Q: The target is a four helix bundle protein from Bacteria candidate phyla: MATVRQFEDLLAWKKSRELVSKVYKAFSGCKDYGFRDQIQRASVSIMSNIAEGFESGTRQEFLNYLYIAKGSAGEVRAQLYAAFDIGYLNIETFKYLNGLATECSRLVASFIKSLKTSELSGLQHKKEKSKKELEREELDQHIKRILEDSKKQPPQTS

The starting design is a 78-residue minibinder: MDKAKKRLLIFAIDLRVAMELYPEAFEETLKKYVEALKDYFEERGLDTSVLDEDEIREEFKKLPPEEIVEAVIERAKR

In silico complex, binder last:
């Protein structure tokens, strides 16, 4: 019996799969080989990096892959605008594909936000030792963040 | 990180994403979360018959989306 859930069940991956299918279909008759190849590869990169992140060994590796996937979604969106401007796509196909790529970007971004928050919740805690010494440092940083929130967010957690 | 805990967290996050951005996928993502939770229990030799999808659904409907991942963490500590 299968005891491990697969990346195929992730919403962002499912949407990226849909986007890939539609990008390949939309450009199947495109004679601009270089442009077609570029946008098709960018779309596959979204689903590939989500899957690689899922299979990675650490939260930080997962985040790294998800950021790449998000960047690839942005690349597809930019290339869709170019395709429309050049005349490779009519307005209806452009709106449809741009909608799918935007959904990919939103789903990936939302996942990234939650994954970062869950790390701060401590699911990846090492061994559970009394952290009095670390709590003092964290209290100091917390006070510092309160004082700095109206200016700049403190950048660092590690 | 423990792979079973990582997967449980991942599907809890996906459930939260569904609640925030894609409510028509809530039932599907809930089902995947419950499956991940059962796998987590089985790996630890815990009784999976206490895990009822309907009860879990009602529990999570009472939570705001931003609290779902934390609730999963608390359940995993038990």
């Amino acid at each position: 019996m299968a005891t491990v859930r697969q990346f195929e069940d992730l919403l962002a991956w499912k949407k990226s799969r849909e986007l890939v299918s539609k990008v390949y279909k939309a450009f199947s008759g495109c004679k601009d080989y270089g442009f077609r190849d570029q946008i098709q590869r960018a779309s596959v990169s979204i689903m590939s990096n989500i899957a690689e992140g899922f299979e990675s060994g650490t939260r930080q590796e997962f985040l790294n892959y998800l950021y790449i996937a998000k960047g690839s979604a942005g690349e597809v969106r930019a290339q869709l605008y170019a395709a429309f401007d050049i005349g490779y796509l009519n307005i209806e196909t452009f709106k449809y594909l741009n909608g799918l790529a935007t959904e990919c970007s939103r789903l990936v971004a939302s996942f990234i936000k939650s994954l970062k928050t869950s790390e701060l919740s401590g699911l990846q805690h090492k061994k559970e030792k009394s952290k009095k010494e670390l709590e003092r440092e964290e209290l100091d940083q917390h006070i510092k963040r309160i004082l700095e929130d109206s200016k700049k967010q403190p950048p660092q957690t590690s | 990180m423990d792979k079973a805990k990582k997967r449980l967290l991942i599907f809890a996050i996906d459930l939260r994403v569904a609640m925030e951005l894609y409510p028509e996928a809530f039932e599907e993502t809930l089902k995947k979360y419950v499956e991940a939770l059962k796998d987590y229990f089985e790996e630890r030799g815990l009784d999976t018959s206490v895990l009822d999808e309907d009860e879990i659904r009602e529990e999570f409907k009472k939570l705001p989306p931003e609290e779902i991942v934390e609730a999963v963490i608390e359940r995993a500590k038990r």

Where do the two meet?

A: Mostly along the binder's first helix. Its Ile10, Phe11, Ile13 and Val17 cover a largely hydrophobic target surface that includes Leu10, Phe54, Phe62, Phe111 and Leu115. The binder's second helix forms salt bridges with the target's Arg5, Asp9 and Lys14. Every structure and effect here is computed, not measured. Each mutant is built on the best design so far, the incumbent, and compared with it.

Q: How does the Asp14Pro/Thr29Asp mutant bind compared with the starting design?

A: Far more weakly, by prediction, with no reliable placement on the target. Binder Asp14, in helix 1, lies against target Leu10 and Leu11 and hydrogen-bonds to the Leu11 backbone, while Thr29 in helix 2 only grazes that leucine. Proline probably removes the bond and distorts the helix, though either replacement could contribute.

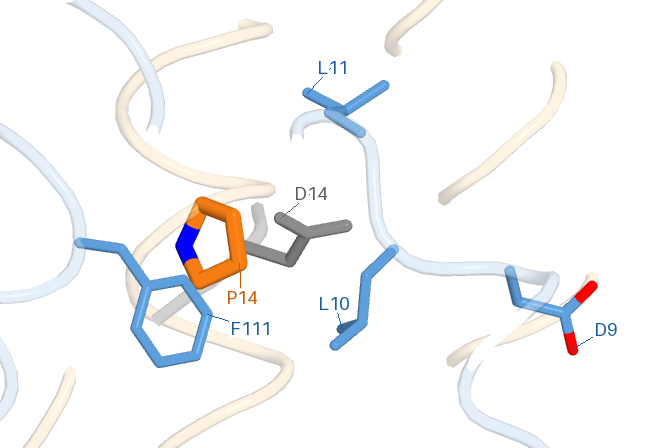
Asp14Pro laid onto the earlier pose near target Leu10 and Leu11, with the old side chain gray, the new one orange and target residues blue. In every panel, a dashed line is a polar contact in that particular model; the text goes by what most predictions agree on, which may be fewer bonds.

Q: Is Ile13Ala/Asp14Ile expected to enhance or reduce affinity?

A: To reduce it greatly, and no convincing complex emerges. Binder Ile13 normally rests on target Phe111, Ser114 and Leu115. Alanine would cover less of that patch, and an isoleucine side chain cannot hydrogen-bond as Asp14 does, so two neighboring anchors may be lost together.

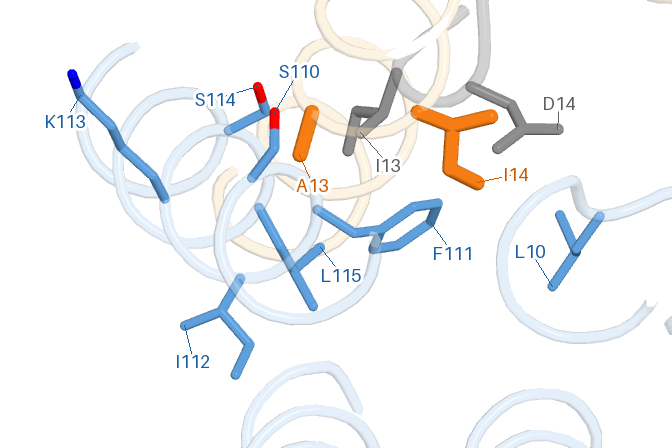
Ile13Ala/Asp14Ile laid onto the earlier pose, near target Leu10, Phe111, Ser114 and Leu115.

Q: Does Asp14Ser alone undermine what the incumbent does well?

A: Yes, severely, according to the prediction. The binder's position again becomes uncertain, and this time the loss belongs to one replacement. Serine is polar too, so aspartate's reach or charge probably matters beside the target's Leu11 backbone.

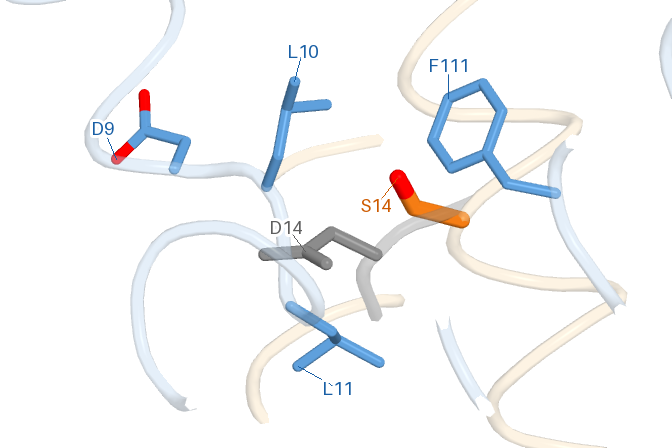
Asp14Ser with target Asp9, Leu10, Leu11 and Phe111.

Q: What does Lys6Phe/Tyr22Arg do to the strength of the complex?

A: It greatly strengthens the modelled complex and becomes the incumbent. In helix 1, Lys6 hydrogen-bonds to the backbone of target Phe54 and Ser56; Phe6 instead lies across Gly57, Thr58, Arg59 and Phe62, and the pose shifts. In the binder's loop, Arg22 gives up tyrosine's contacts with target Leu11 and Lys15 and puts a positive charge near that lysine. The ring's packing looks the likelier benefit, but the two replacements are not separated.

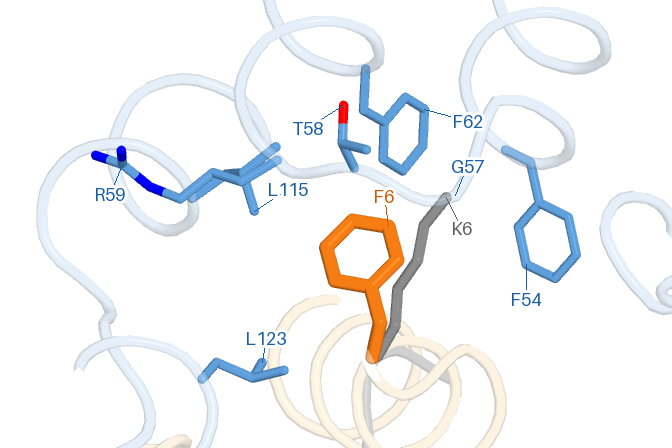
Lys6Phe with target Gly57, Thr58, Arg59 and Phe62.

Q: How does Asp14Ser/Ala76Gly bind relative to this new incumbent?

A: It is predicted to bind more weakly, so neither replacement is kept. Ser14 retains the hydrogen bond to the target's Leu11 backbone but loses aspartate's packing against Leu10 and Leu11, which suggests that the bond alone is insufficient. Binder position 76, in helix 4, makes no lasting target contact in either form.

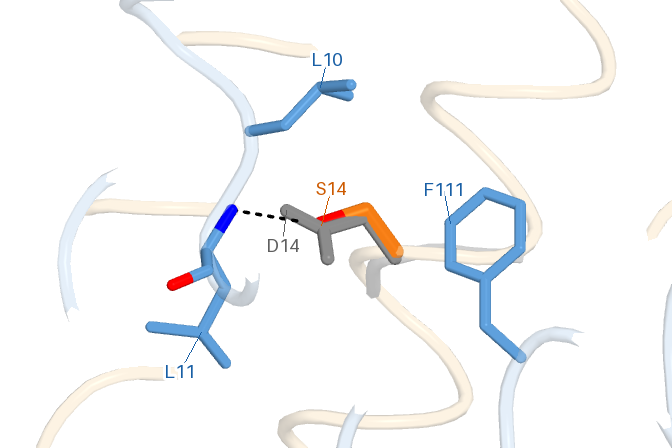
Asp14Ser near target Leu10, Leu11 and Phe111, with the old binder laid onto the new pose.

Q: Should Ala25Leu/Thr29Tyr be affinity-enhancing or affinity-reducing?

A: It is expected to be enhancing, and both helix 2 replacements carry forward. Where Thr29 hardly reaches target Leu11, Tyr29 sits against it and hydrogen-bonds to Lys14 and the Asp9 backbone, although binder Lys32 loses its salt bridge to Asp9. Position 25 only skims Leu11 before and after, so tyrosine is the more plausible contributor.

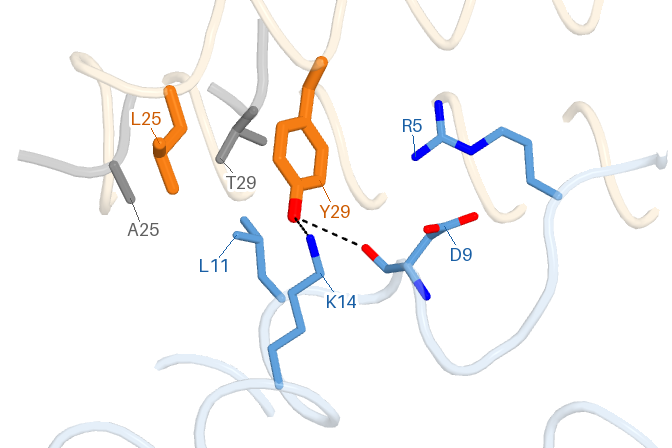
Ala25Leu/Thr29Tyr with target Asp9, Leu11 and Lys14.

Q: Does Ile13Gln/Tyr29Ala build on the incumbent or undermine it?

A: It sharply undermines predicted binding. Gln13 still meets target Phe111, Ser114 and Leu115, but brings a polar amide to a mostly oily patch. Ala29 loses all of tyrosine's target contacts. Both could be costly.

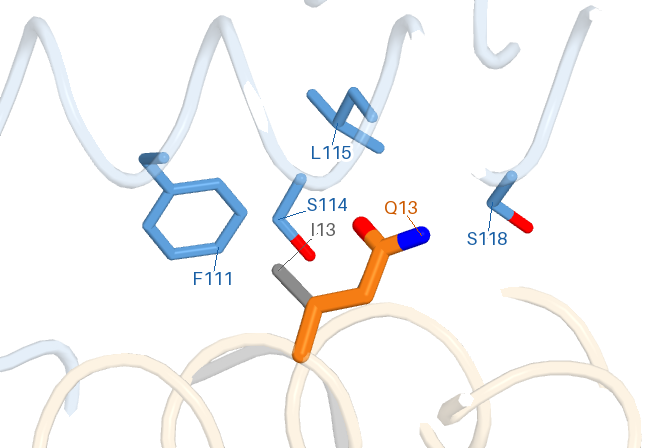
Ile13Gln near target Phe111, Ser114 and Leu115, with the old binder laid onto the new pose.

Q: How does Lys5Ser/Lys32Gln affect the strength of the complex?

A: Nothing notable is predicted, and the incumbent stays. Binder position 5, in helix 1, has no persistent target partner. In helix 2, Gln32 keeps lysine's contact with target Arg5, adds a hydrogen bond to it and removes a like charge near Lys14. Such polar gains may count for little where water competes.

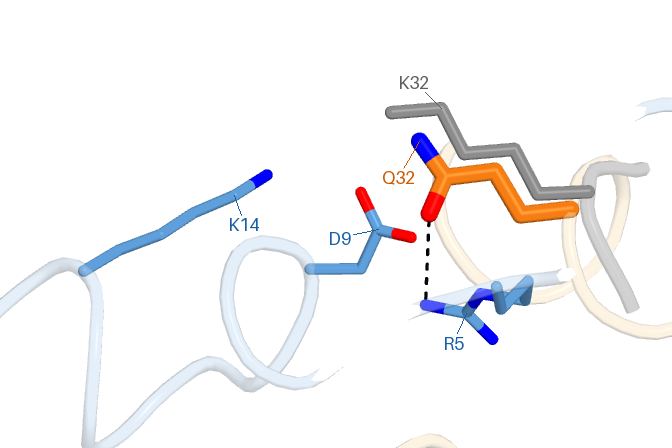
Lys32Gln with target Arg5, Asp9 and Lys14.

Q: How tightly does Val17His/Lys62His bind next to the incumbent?

A: Much less tightly, in the prediction. Binder Val17 sits on target Ser110 and Phe111. His17 adds contact with Leu107 and a hydrogen bond to Ser110, but binder Glu20 loses its own bond to that serine, and binder Leu21 leaves target Arg106. The larger, more polar ring may unsettle its neighbors. Position 62, in helix 3, has no regular target contact either way.

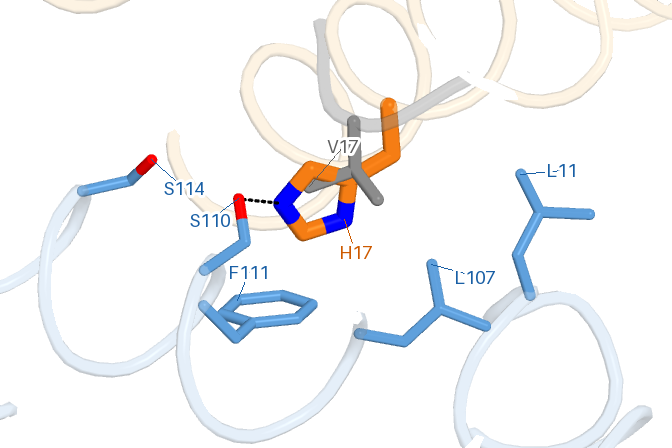
Val17His with target Leu107, Ser110 and Phe111.

Q: Is Phe6Leu/Lys32Ile expected to raise or lower affinity?

A: It is expected to do neither, so it is not adopted. The pose shifts, yet Leu6 covers target Gly57, Thr58 and Arg59 as phenylalanine does, suggesting that an aromatic ring is optional there. Ile32 keeps contact with target Arg5 and adds Asp9.

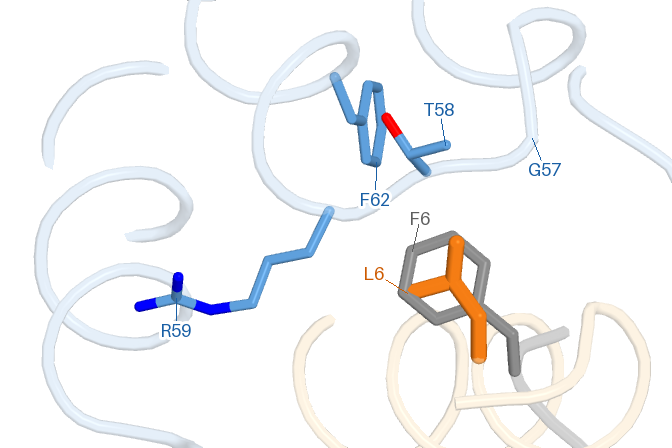
Phe6Leu with target Gly57, Thr58, Arg59 and Phe62.

Q: Does Tyr29Phe undermine what the incumbent already achieves?

A: No, its computed binding keeps pace, though Tyr29 stays. Without the hydroxyl, the hydrogen bonds to target Asp9 and Lys14 disappear, while the ring still rests on Leu11. Packing therefore seems to matter more here than those bonds.

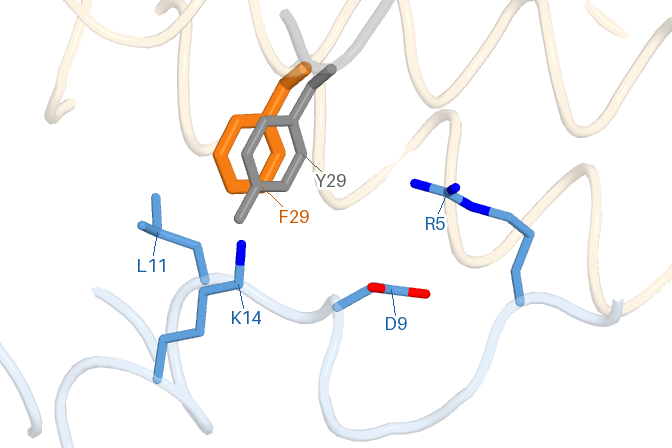
Tyr29Phe with target Asp9, Leu11 and Lys14.

Q: What does Phe11Ser/Asp39Phe do to the complex?

A: It weakens the modelled complex. Binder Phe11 nestles among target Arg5, Gln6, Leu10 and Phe54, and the small serine holds none of them. In helix 2, position 39 merely trades a glancing contact with target Thr3 for one with Ala2. The missing ring at 11 is the likelier cause.

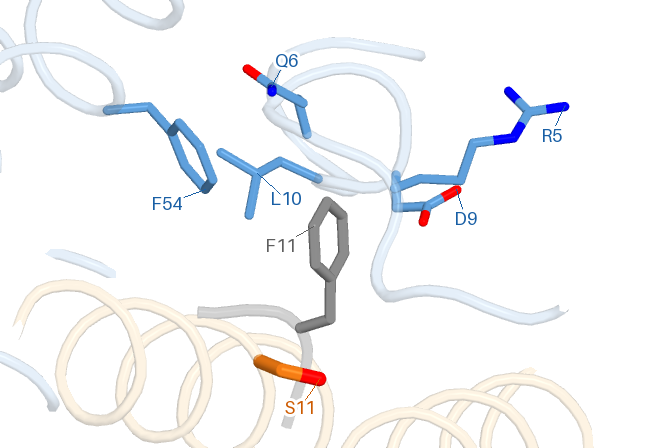
Phe11Ser with target Arg5, Gln6, Leu10 and Phe54.

Q: How does the Ile13Ser mutant compare with the incumbent?

A: Its predicted binding is weaker. Ser13 still touches target Phe111 and Leu115 and now hydrogen-bonds to Ser114. As this is a single replacement, the new bond apparently cannot repay the loss of isoleucine's hydrophobic bulk.

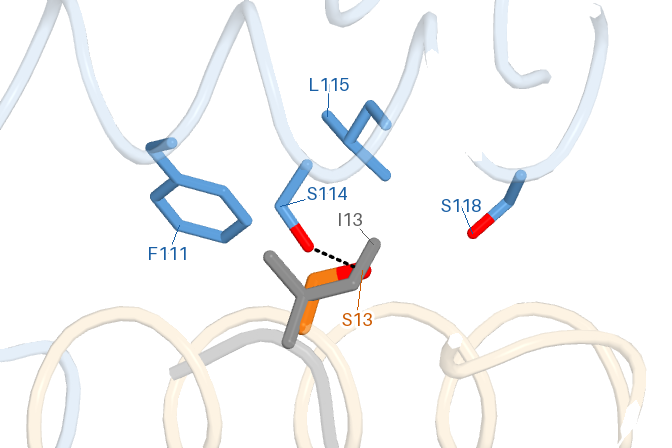
Ile13Ser with target Phe111, Ser114 and Leu115.

Q: Would Asp14Ile/Leu21Thr enhance affinity or reduce it?

A: A large reduction is expected, with no dependable bound arrangement. In the incumbent, Asp14 touches target Leu10, Leu11 and Phe111 and bonds to the Leu11 backbone, while Leu21, further along helix 1, leans on target Arg106 and Leu107. Isoleucine cannot supply that bond and threonine is shorter than leucine, so both sites may suffer.

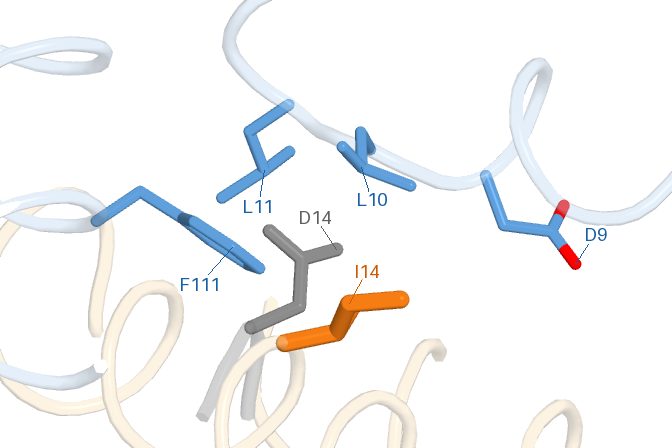
Asp14Ile with target Leu10, Leu11 and Phe111.

Q: Does Val17Gln undermine the incumbent's hold or add to it?

A: It undermines the predicted hold. Gln17 keeps contact with target Phe111 and reaches Leu107, bonding to its backbone. As with histidine, however, binder Glu20 and Leu21 lose their contacts with target Ser110 and Arg106. This spot seems to suit a compact nonpolar side chain.

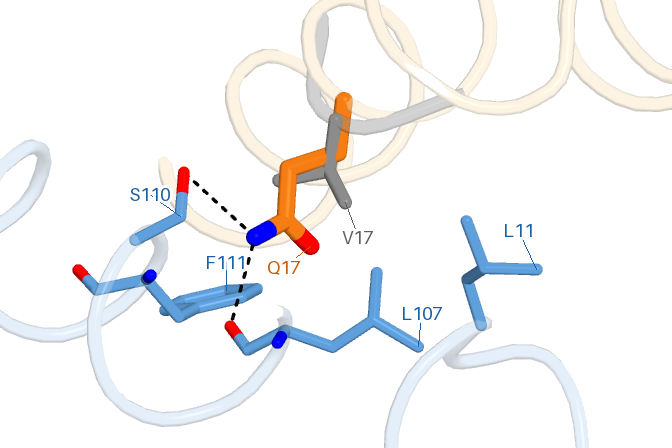
Val17Gln with target Leu107, Ser110 and Phe111.

Q: What happens to the strength of the complex with Phe6Leu/Tyr29His?

A: It is computed to be about the same, leaving the incumbent in place. Leu6 keeps target Thr58 and Arg59 but not Gly57. His29 retains the packing against target Leu11 and the bond to the Asp9 backbone, dropping the one to Lys14. Both positions appear to allow some variety.

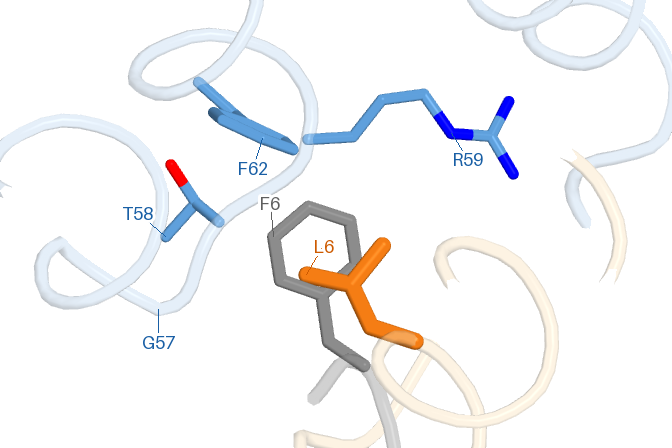
Phe6Leu beside target Gly57, Thr58 and Arg59.

Q: How does Ala76Gly on its own bind compared with the incumbent?

A: Far more tightly, by prediction, and it becomes the incumbent. Neither alanine nor glycine at this helix 4 position has a steady target contact, so local contacts don't explain the gain. The pose shifts: binder Phe11 and Tyr29 pick up target Val4, and Lys32 picks up target Ala2, hinting at an indirect effect. This also points to serine as the liability in Asp14Ser/Ala76Gly, although the background differs.

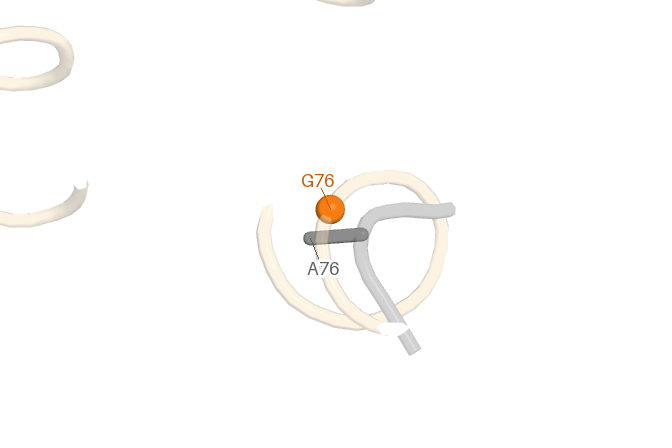
Ala76Gly, with the old binder laid onto the new pose and no target residue near enough to draw.

Q: Is Leu9Ser/Ile13Met expected to be enhancing or reducing?

A: Strongly reducing, in the prediction, so it is set aside. In helix 1, Ser9 loses leucine's faint contacts with target Arg59 and Ser118, while Met13 meets the same residues as isoleucine. The pose shifts, and binder Tyr29 and Lys32 lose contacts with target Ala2, Thr3 and Val4. Flexible methionine may seat the helix differently from branched isoleucine, but Leu9Ser could also be responsible.

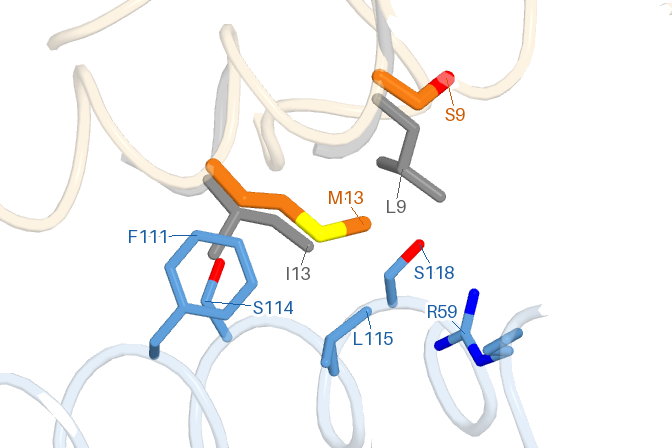
Leu9Ser/Ile13Met with target Arg59, Phe111, Leu115 and Ser118.

Q: Which design comes out best overall?

A: The one carrying Lys6Phe/Tyr22Arg/Ala25Leu/Thr29Tyr/Ala76Gly, which has a confidently modelled interface and is predicted to bind far better than the start: MDKAKFRLLIFAIDLRVAMELRPELFEEYLKKYVEALKDYFEERGLDTSVLDEDEIREEFKKLPPEEIVEAVIERGKR

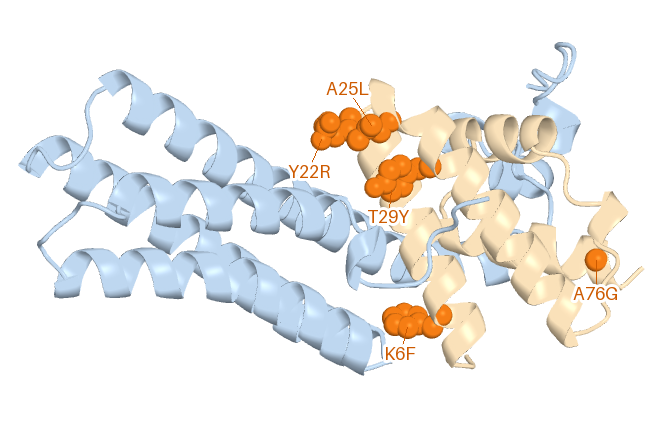
The whole final complex, with the target pale blue, the binder pale orange and side chains that differ from the start as orange spheres.

Q: So what does this target want from a binder?

A: The predictions favor a hydrophobic face on helix 1 around one polar anchor, Asp14, which both packs against the target and bonds to its Leu11 backbone. Ile13 suits the target's Phe111 and Leu115, compact Val17 suits Ser110 and Phe111, and the Phe11 ring spans Val4, Leu10 and Phe54. Binder Ile10 meets three target phenylalanines, though no mutant tests it.

Around that core, they favor phenylalanine or leucine at binder position 6, against target Thr58 and Arg59, and a ring at 29, against target Leu11, where tyrosine, phenylalanine and histidine fare alike. Glycine at 76 helps, apparently indirectly. Binder positions 5 and 32 tolerate change, at least before Gly76 shifts the pose.

They argue against replacing Asp14, shrinking Phe11, or putting polar residues at 13 or 17, and even methionine at 13 is suspect. At those two positions, an extra hydrogen bond does not make up for the predicted cost of losing a well-fitted nonpolar side chain.